# Fitting a helical minibinder to a bacterial DUF3052 protein

The surface covered by this binder was built around beta strands, where valines lay among charged side chains, with helices and loops along the margins. It belonged to a bacterial DUF3052 domain-containing protein, and the 79-residue minibinder met it mainly with its first two helices. All structures and binding outcomes here were computed, with nothing measured at the bench.

Target sequence: MPGYSGTPLIKKLGITPSMKVLLFNAPAAYFDWLITDIRPQLVKKPARETPHFVHAFVTSASQFIAIFKDLVAIYKANPTVIIWVSWYKKSAGIATDVTEDTIRNYALQHDLVDVKVCAVSDQWSGLKLVVRKELRGR

Starting binder: QEIDQEQVEEDFEDMFEELKERKARKALYVFQRRFDRFVDNHPELNEKIRRIFRRFKRLFRKYGNRLTEEMVDEIFREE

Structure prediction before any mutation:
Amino acid sequence: MPGYSGTPLIKKLGITPSMKVLLFNAPAAYFDWLITDIRPQLVKKPARETPHFVHAFVTSASQFIAIFKDLVAIYKANPTVIIWVSWYKKSAGIATDVTEDTIRNYALQHDLVDVKVCAVSDQWSGLKLVVRKELRGR
Amino acid sequence: QEIDQEQVEEDFEDMFEELKERKARKALYVFQRRFDRFVDNHPELNEKIRRIFRRFKRLFRKYGNRLTEEMVDEIFREE
């Protein structure tokens, strides 16, 4: 859990027990940050199972763009998917060419809109992306 | 009466989708972060939480893309 927030991370991310979860490059500690064991909810066969929730951790712009191709296939199959993309905070002191704006600007050029930012850990920030409301069929 | 968290989430999504201007989107993010922090720190203050969000929705309806961080600061200064 983030040390300055009372709400558990799993709730801030929006993971519910019925969701199929797909992770890209998640640190091993991800499961500790959530506290609730979501491993039973992990998608086993990404090509055959469409997730309800995706969390991608990216360390470069090229990695993000490559993963985004998978995200397009996912949100076209499930327009209600919740997508989180995480990048290193500046305070982590880790060299990277991916920023919040890198992710936001690229997503806005496609069918997604950014709707929330939160700390995921001491070193990682996350941006919540959803399919534009008119495309979700809500 | 407690605030409807699902409705709040939907309202934020609608607001982010409507805004085009970078300064206004930044102000909206500032409000979202401070509101979430207030709720986390003061979950028992249901009437004040509802009042803060209601005041912000009125501000958003009035200003839209002209929303500023100073307007957000004012909401929290008076609470």

Each mutant was made from the best design so far, called the current lead, and compared with it.

## The strand around target D114

Predicted affinity after F16K+D36N stood above that of the starting design. In helix 1, the binder's F16 had rested against target V115, whereas lysine formed a salt bridge with target D114 and a hydrogen bond to its backbone, despite the like charge of target R104 nearby. In helix 2, D36 had only grazed target K116, while asparagine settled against target K116 and V117 and hydrogen-bonded to the V117 backbone.

The binder also shifted, bringing its E2 into a salt bridge with target K11 and separating its E13 from target K128. Both replacements plausibly suited the strand's available polar groups, but their contributions could not be separated. The pair was carried forward.

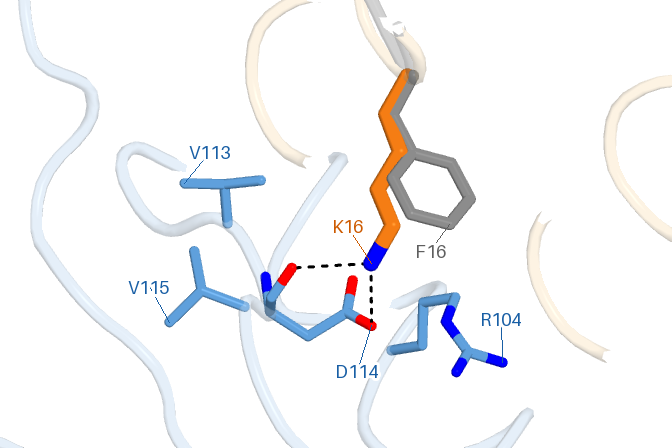
F16K near target R104, D114 and V115, with the old binder overlaid on the new pose, the old side chain gray, the new one orange and target residues blue. The close-ups each come from a single predicted structure, whose polar contacts are dashed; the discussion ignores those that don't recur across predictions.

Benchmarked against the current lead, R22E+Y29W+Q32R ranked far lower for predicted binding. Of these helix 2 residues, R22 had made no lasting contact, Y29 had leaned on target R104, and Q32 had brushed the target strand from D114 to V117. The mutant could not be placed reliably, leaving the responsible replacement unclear.

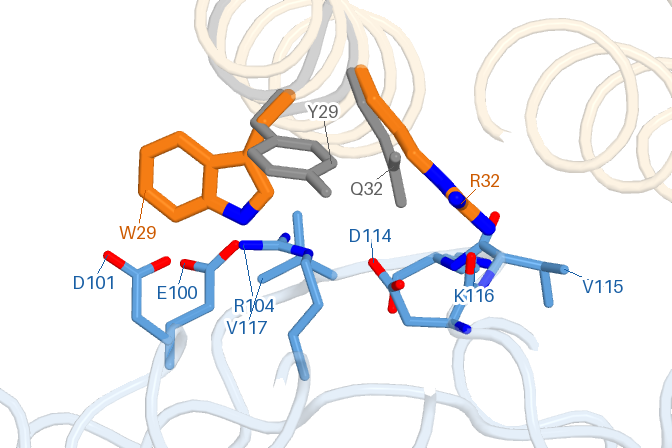
Q32R and Y29W, overlaid on the earlier pose, near target R104, D114 and V117.

R37E, when placed in the current lead, was predicted to favor binding, and it was kept. Neither arginine nor glutamate at this helix 2 position made a steady contact, although the binder's Q32 gained a hydrogen bond to target D114. Extra negative charge may have suited a site rich in lysine and arginine, but no direct contact explained the gain.

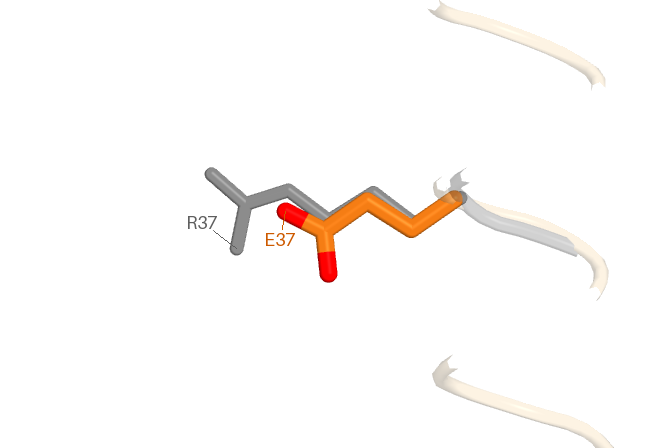
R37E, with no target residue close enough to be drawn.

The Q32V mutant was expected to bind much less strongly than the current lead. The glutamine's hydrogen bond to target D114 gave way to a glancing contact between valine and target V117, and the binder shifted. A short, branched, nonpolar side chain was probably a poor match for a position facing aspartate.

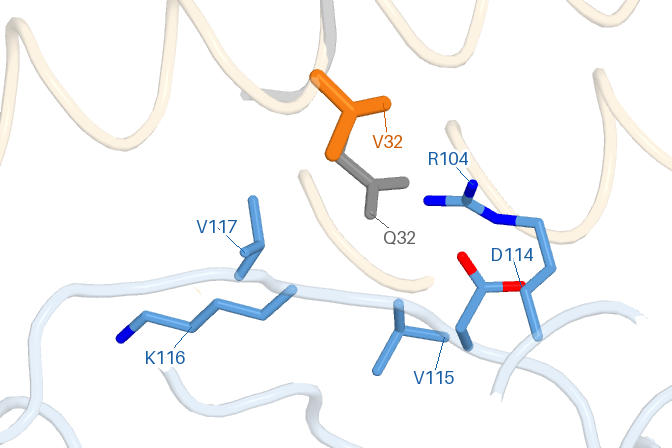
Q32V beside target R104 and the strand from D114 to V117.

## Helix 1's acidic face and the neighboring helix

With E13A+Y29W+Q32K, the modelled complex seemed far more loosely bound. The binder's E13, in helix 1, had lain against target V113 and K133, hydrogen-bonded to the K133 backbone and formed a salt bridge with target R136. An alanine side chain could supply neither polar interaction. However, the binder's contacts with target R104 and D114 were also at stake, and no trustworthy arrangement emerged to show which mattered.

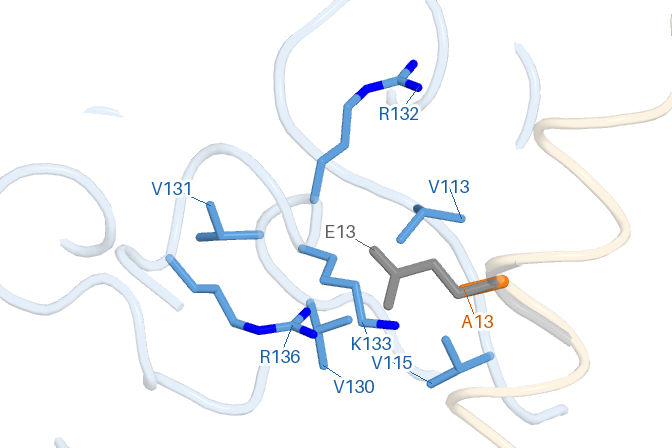
E13A, overlaid on the earlier pose, near target V113, K133 and R136.

Computed affinity after E9K+N36H+N41E fell far below that of the current lead. The binder's E9, also in helix 1, had touched target V115 and paired with target K128. Lysine instead paired with target E100, with the binder sitting in a different orientation. Binder H36 lost the asparagine's hydrogen bond to target V117, and position 41 lost its faint contact with target S5. Repulsion from target K128 may have helped displace the binder.

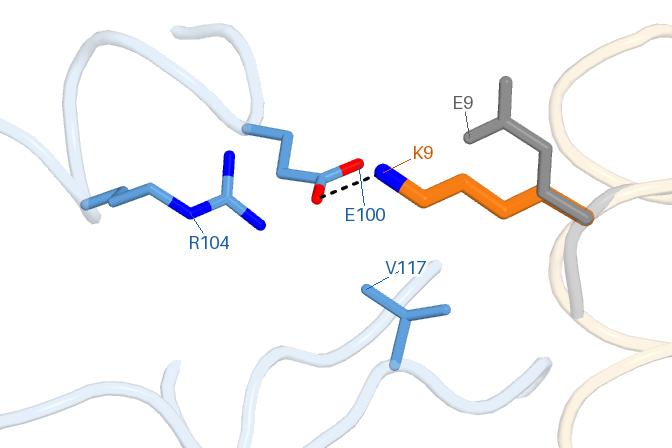
E9K near target E100, R104 and V117, with the old binder overlaid on the new pose.

## Between target R104 and D114

Set against the current lead, Y29W+Q32R ranked much lower for predicted binding. Larger side chains replaced both the tyrosine lying on target R104 and the glutamine bonded to target D114, and the binder's placement became uncertain. Binder R22 was untouched this time, so the pair was damaging without R22E.

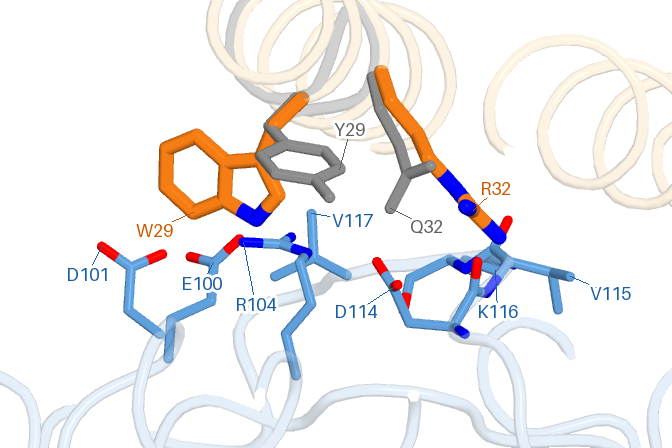
Q32R and Y29W on the earlier pose, with target E100, R104 and D114.

On its own, Q32R was predicted to be strongly unfavorable to binding. Arginine might have paired with target D114, as glutamine had through a hydrogen bond, yet no dependable complex emerged. One possible reason was crowded positive charge, since binder K16 already engaged that aspartate and target R104 stood close by.

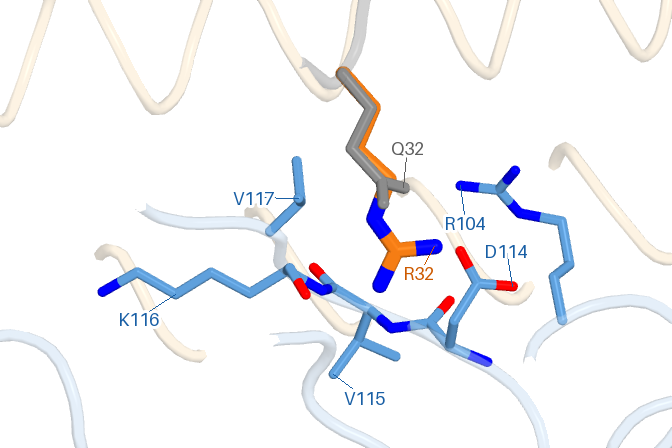
Q32R, overlaid on the earlier pose, near target R104, D114 and V115.

The E9Q+K16S+R33Y mutant was expected to bind far more weakly than the current lead. It removed the charges behind the salt bridges to target K128 and D114, and replaced a helix 2 arginine that had rested on target V117. Losing both pairings was a plausible cause, though the modelled structure was too uncertain to confirm it.

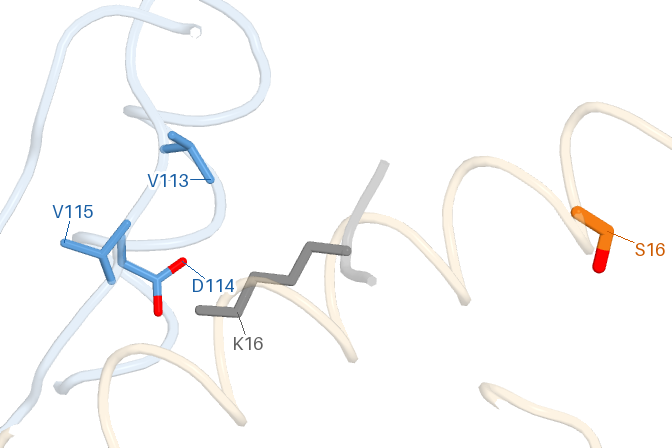
K16S on the earlier pose, beside target V113, D114 and V115.

With K16Y+Y29W, the predicted complex seemed much looser, and the binder had no well-defined position. Tyrosine could not reproduce the lysine's salt bridge to target D114, while tryptophan enlarged the ring that had faced target R104. Leaving the aspartate without a positive partner may have been costly.

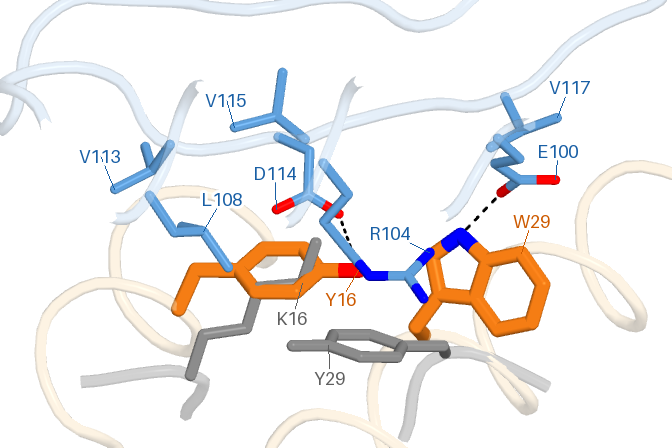
Y29W and K16Y with target R104, L108 and D114.

## Outside the contact surface

Predicted affinity after K26E+V72F stood below that of the current lead. Neither binder position, in helix 2 and helix 4 respectively, held a steady contact before or after. The binder's R33 came near the like-charged target R104, but the contacts otherwise offered little explanation.

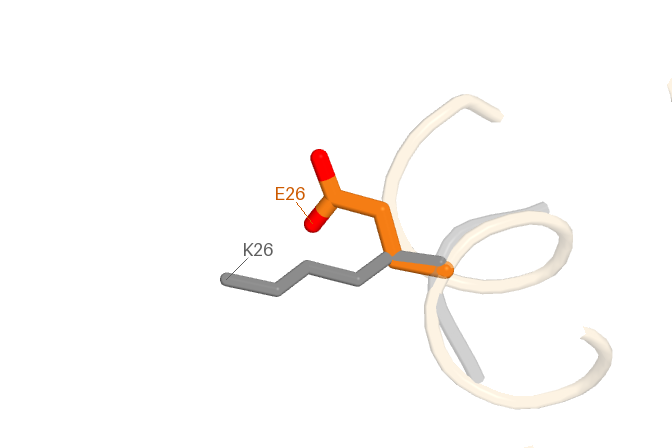
K26E, with no target residue near enough to show.

## From target K128 to R136

Compared with the current lead, E9D+E13Q+Y29T ranked about equally for predicted binding and was not adopted. Binder D9 kept the salt bridge to target K128. Binder Q13 stayed against target V113 and K133, now hydrogen-bonding to target R136 and the V131 backbone, and binder T29 still touched target R104.

Elsewhere, binder K16 and E17 gained packing contacts, while hydrogen bonds from binder Q32 to target D114 and from the binder D40 backbone to target T7 disappeared. Those bonds were apparently dispensable here, so the earlier Q32V penalty probably involved more than a lost hydrogen bond.

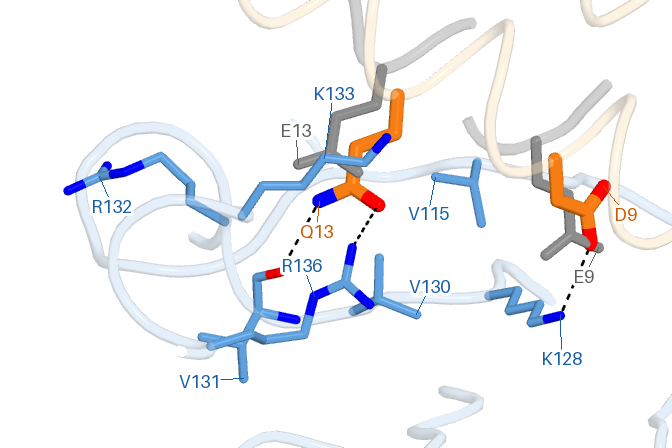
E13Q and E9D near target V115, K128, V131 and R136.

Placed in the current lead, E9R+E13D was computed to be highly unfavorable to binding. Arginine put a positive charge where glutamate had paired with target K128, and aspartate shortened the side chain that had reached target K133 and R136. Either could have hurt, and there was no reliable structure to distinguish them.

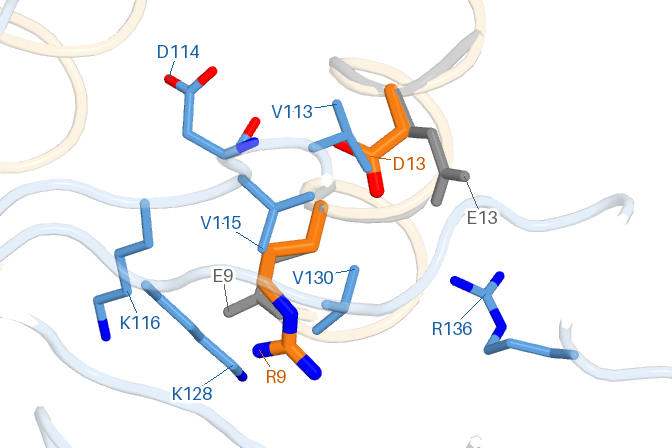
E13D and E9R, overlaid on the earlier pose, near target V115, K128 and R136.

## Where both helices met the strand

The K16Y+N36D mutant was predicted to bind much less strongly than the current lead and found no convincing placement. It again removed the positive partner of target D114. It also restored aspartate at binder position 36, a side chain that could not donate a hydrogen bond to the target V117 backbone as asparagine could.

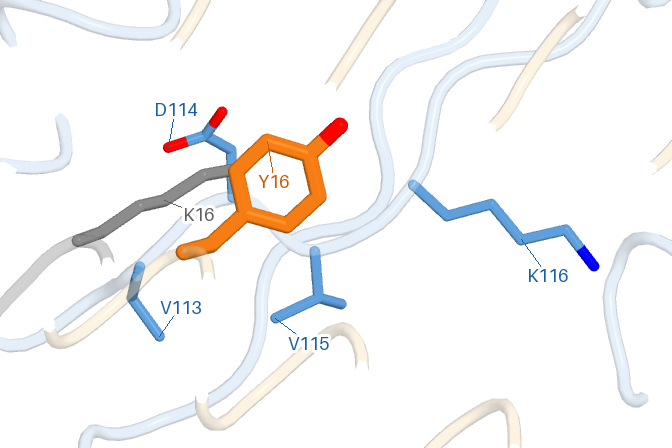
K16Y beside target V113, D114, V115 and K116.

With K16Y+Y29W+Q32R, the modelled complex seemed more tightly bound, and this mutant became the current lead. Binder R32 took over the salt bridge and backbone hydrogen bond to target D114 that lysine had supplied, and also lay against target V115. Binder Y16 now rested on target L108, W29 leaned on target R104, and E17 gained a salt bridge to target R132.

Q32R, Y29W+Q32R and K16Y+Y29W had each fared far worse in the same background. A reasonable inference was that target D114 suited a single positive partner, with arginine fitting once lysine had left. Whether tryptophan was needed remained open, because K16Y+Q32R was never tried without it.

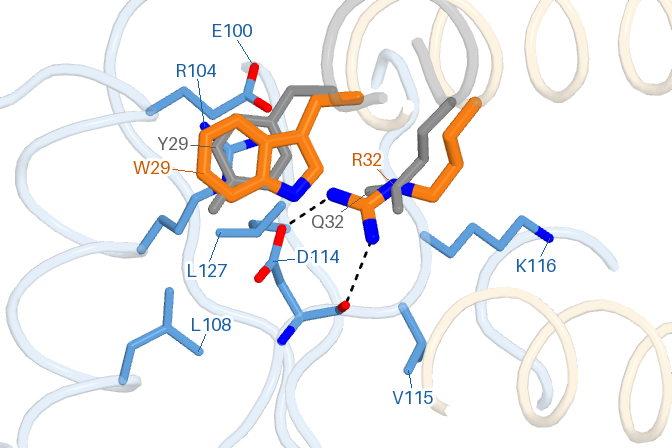
Q32R and Y29W with target R104, L108, D114 and V115.

Computed affinity after E13S+V39K dropped far below that of the current lead. Serine lacked the reach and charge with which glutamate had engaged target K133 and R136. In helix 2, lysine replaced a valine that had only skimmed target T7. With the mutant's placement unresolved, neither replacement could be blamed alone.

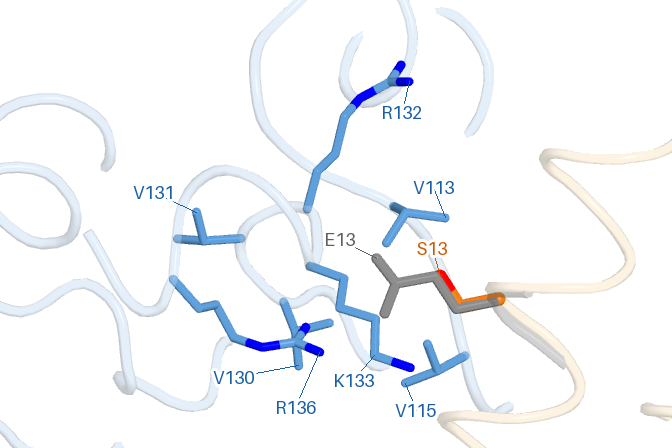
E13S on the earlier pose, near target V113, K133 and R136.

## The interface as a whole

The best design carried F16Y+Y29W+Q32R+D36N+R37E relative to the starting binder and ranked far above it for predicted binding, with a confidently modelled interface.

Final binder: QEIDQEQVEEDFEDMYEELKERKARKALWVFRRRFNEFVDNHPELNEKIRRIFRRFKRLFRKYGNRLTEEMVDEIFREE

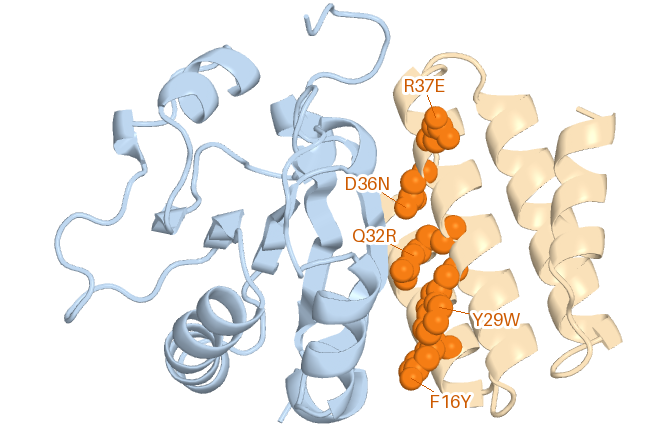
The whole final complex, with the target pale blue, the binder pale orange and side chains that differ from the start as orange spheres.

The predictions favored a binder that engaged the backbone of the target strand and gave target D114 one positive partner. The best arrangement used arginine at binder position 32, together with tyrosine at 16 against target L108 and tryptophan at 29 against target R104. Asparagine at binder position 36 bonded to the target V117 backbone, and glutamate was preferred to arginine at 37 despite making no steady contact.

Along helix 1, the predictions favored an acid at position 9 for target K128 and a long polar side chain, glutamate or glutamine, at 13 for target K133 and R136. Mutants with a positive residue at 9 or a short one at 13 fared poorly, though always alongside other replacements. The other choices to avoid were valine at binder position 32 and, in the backgrounds tested, having positive side chains at both 16 and 32 or at neither.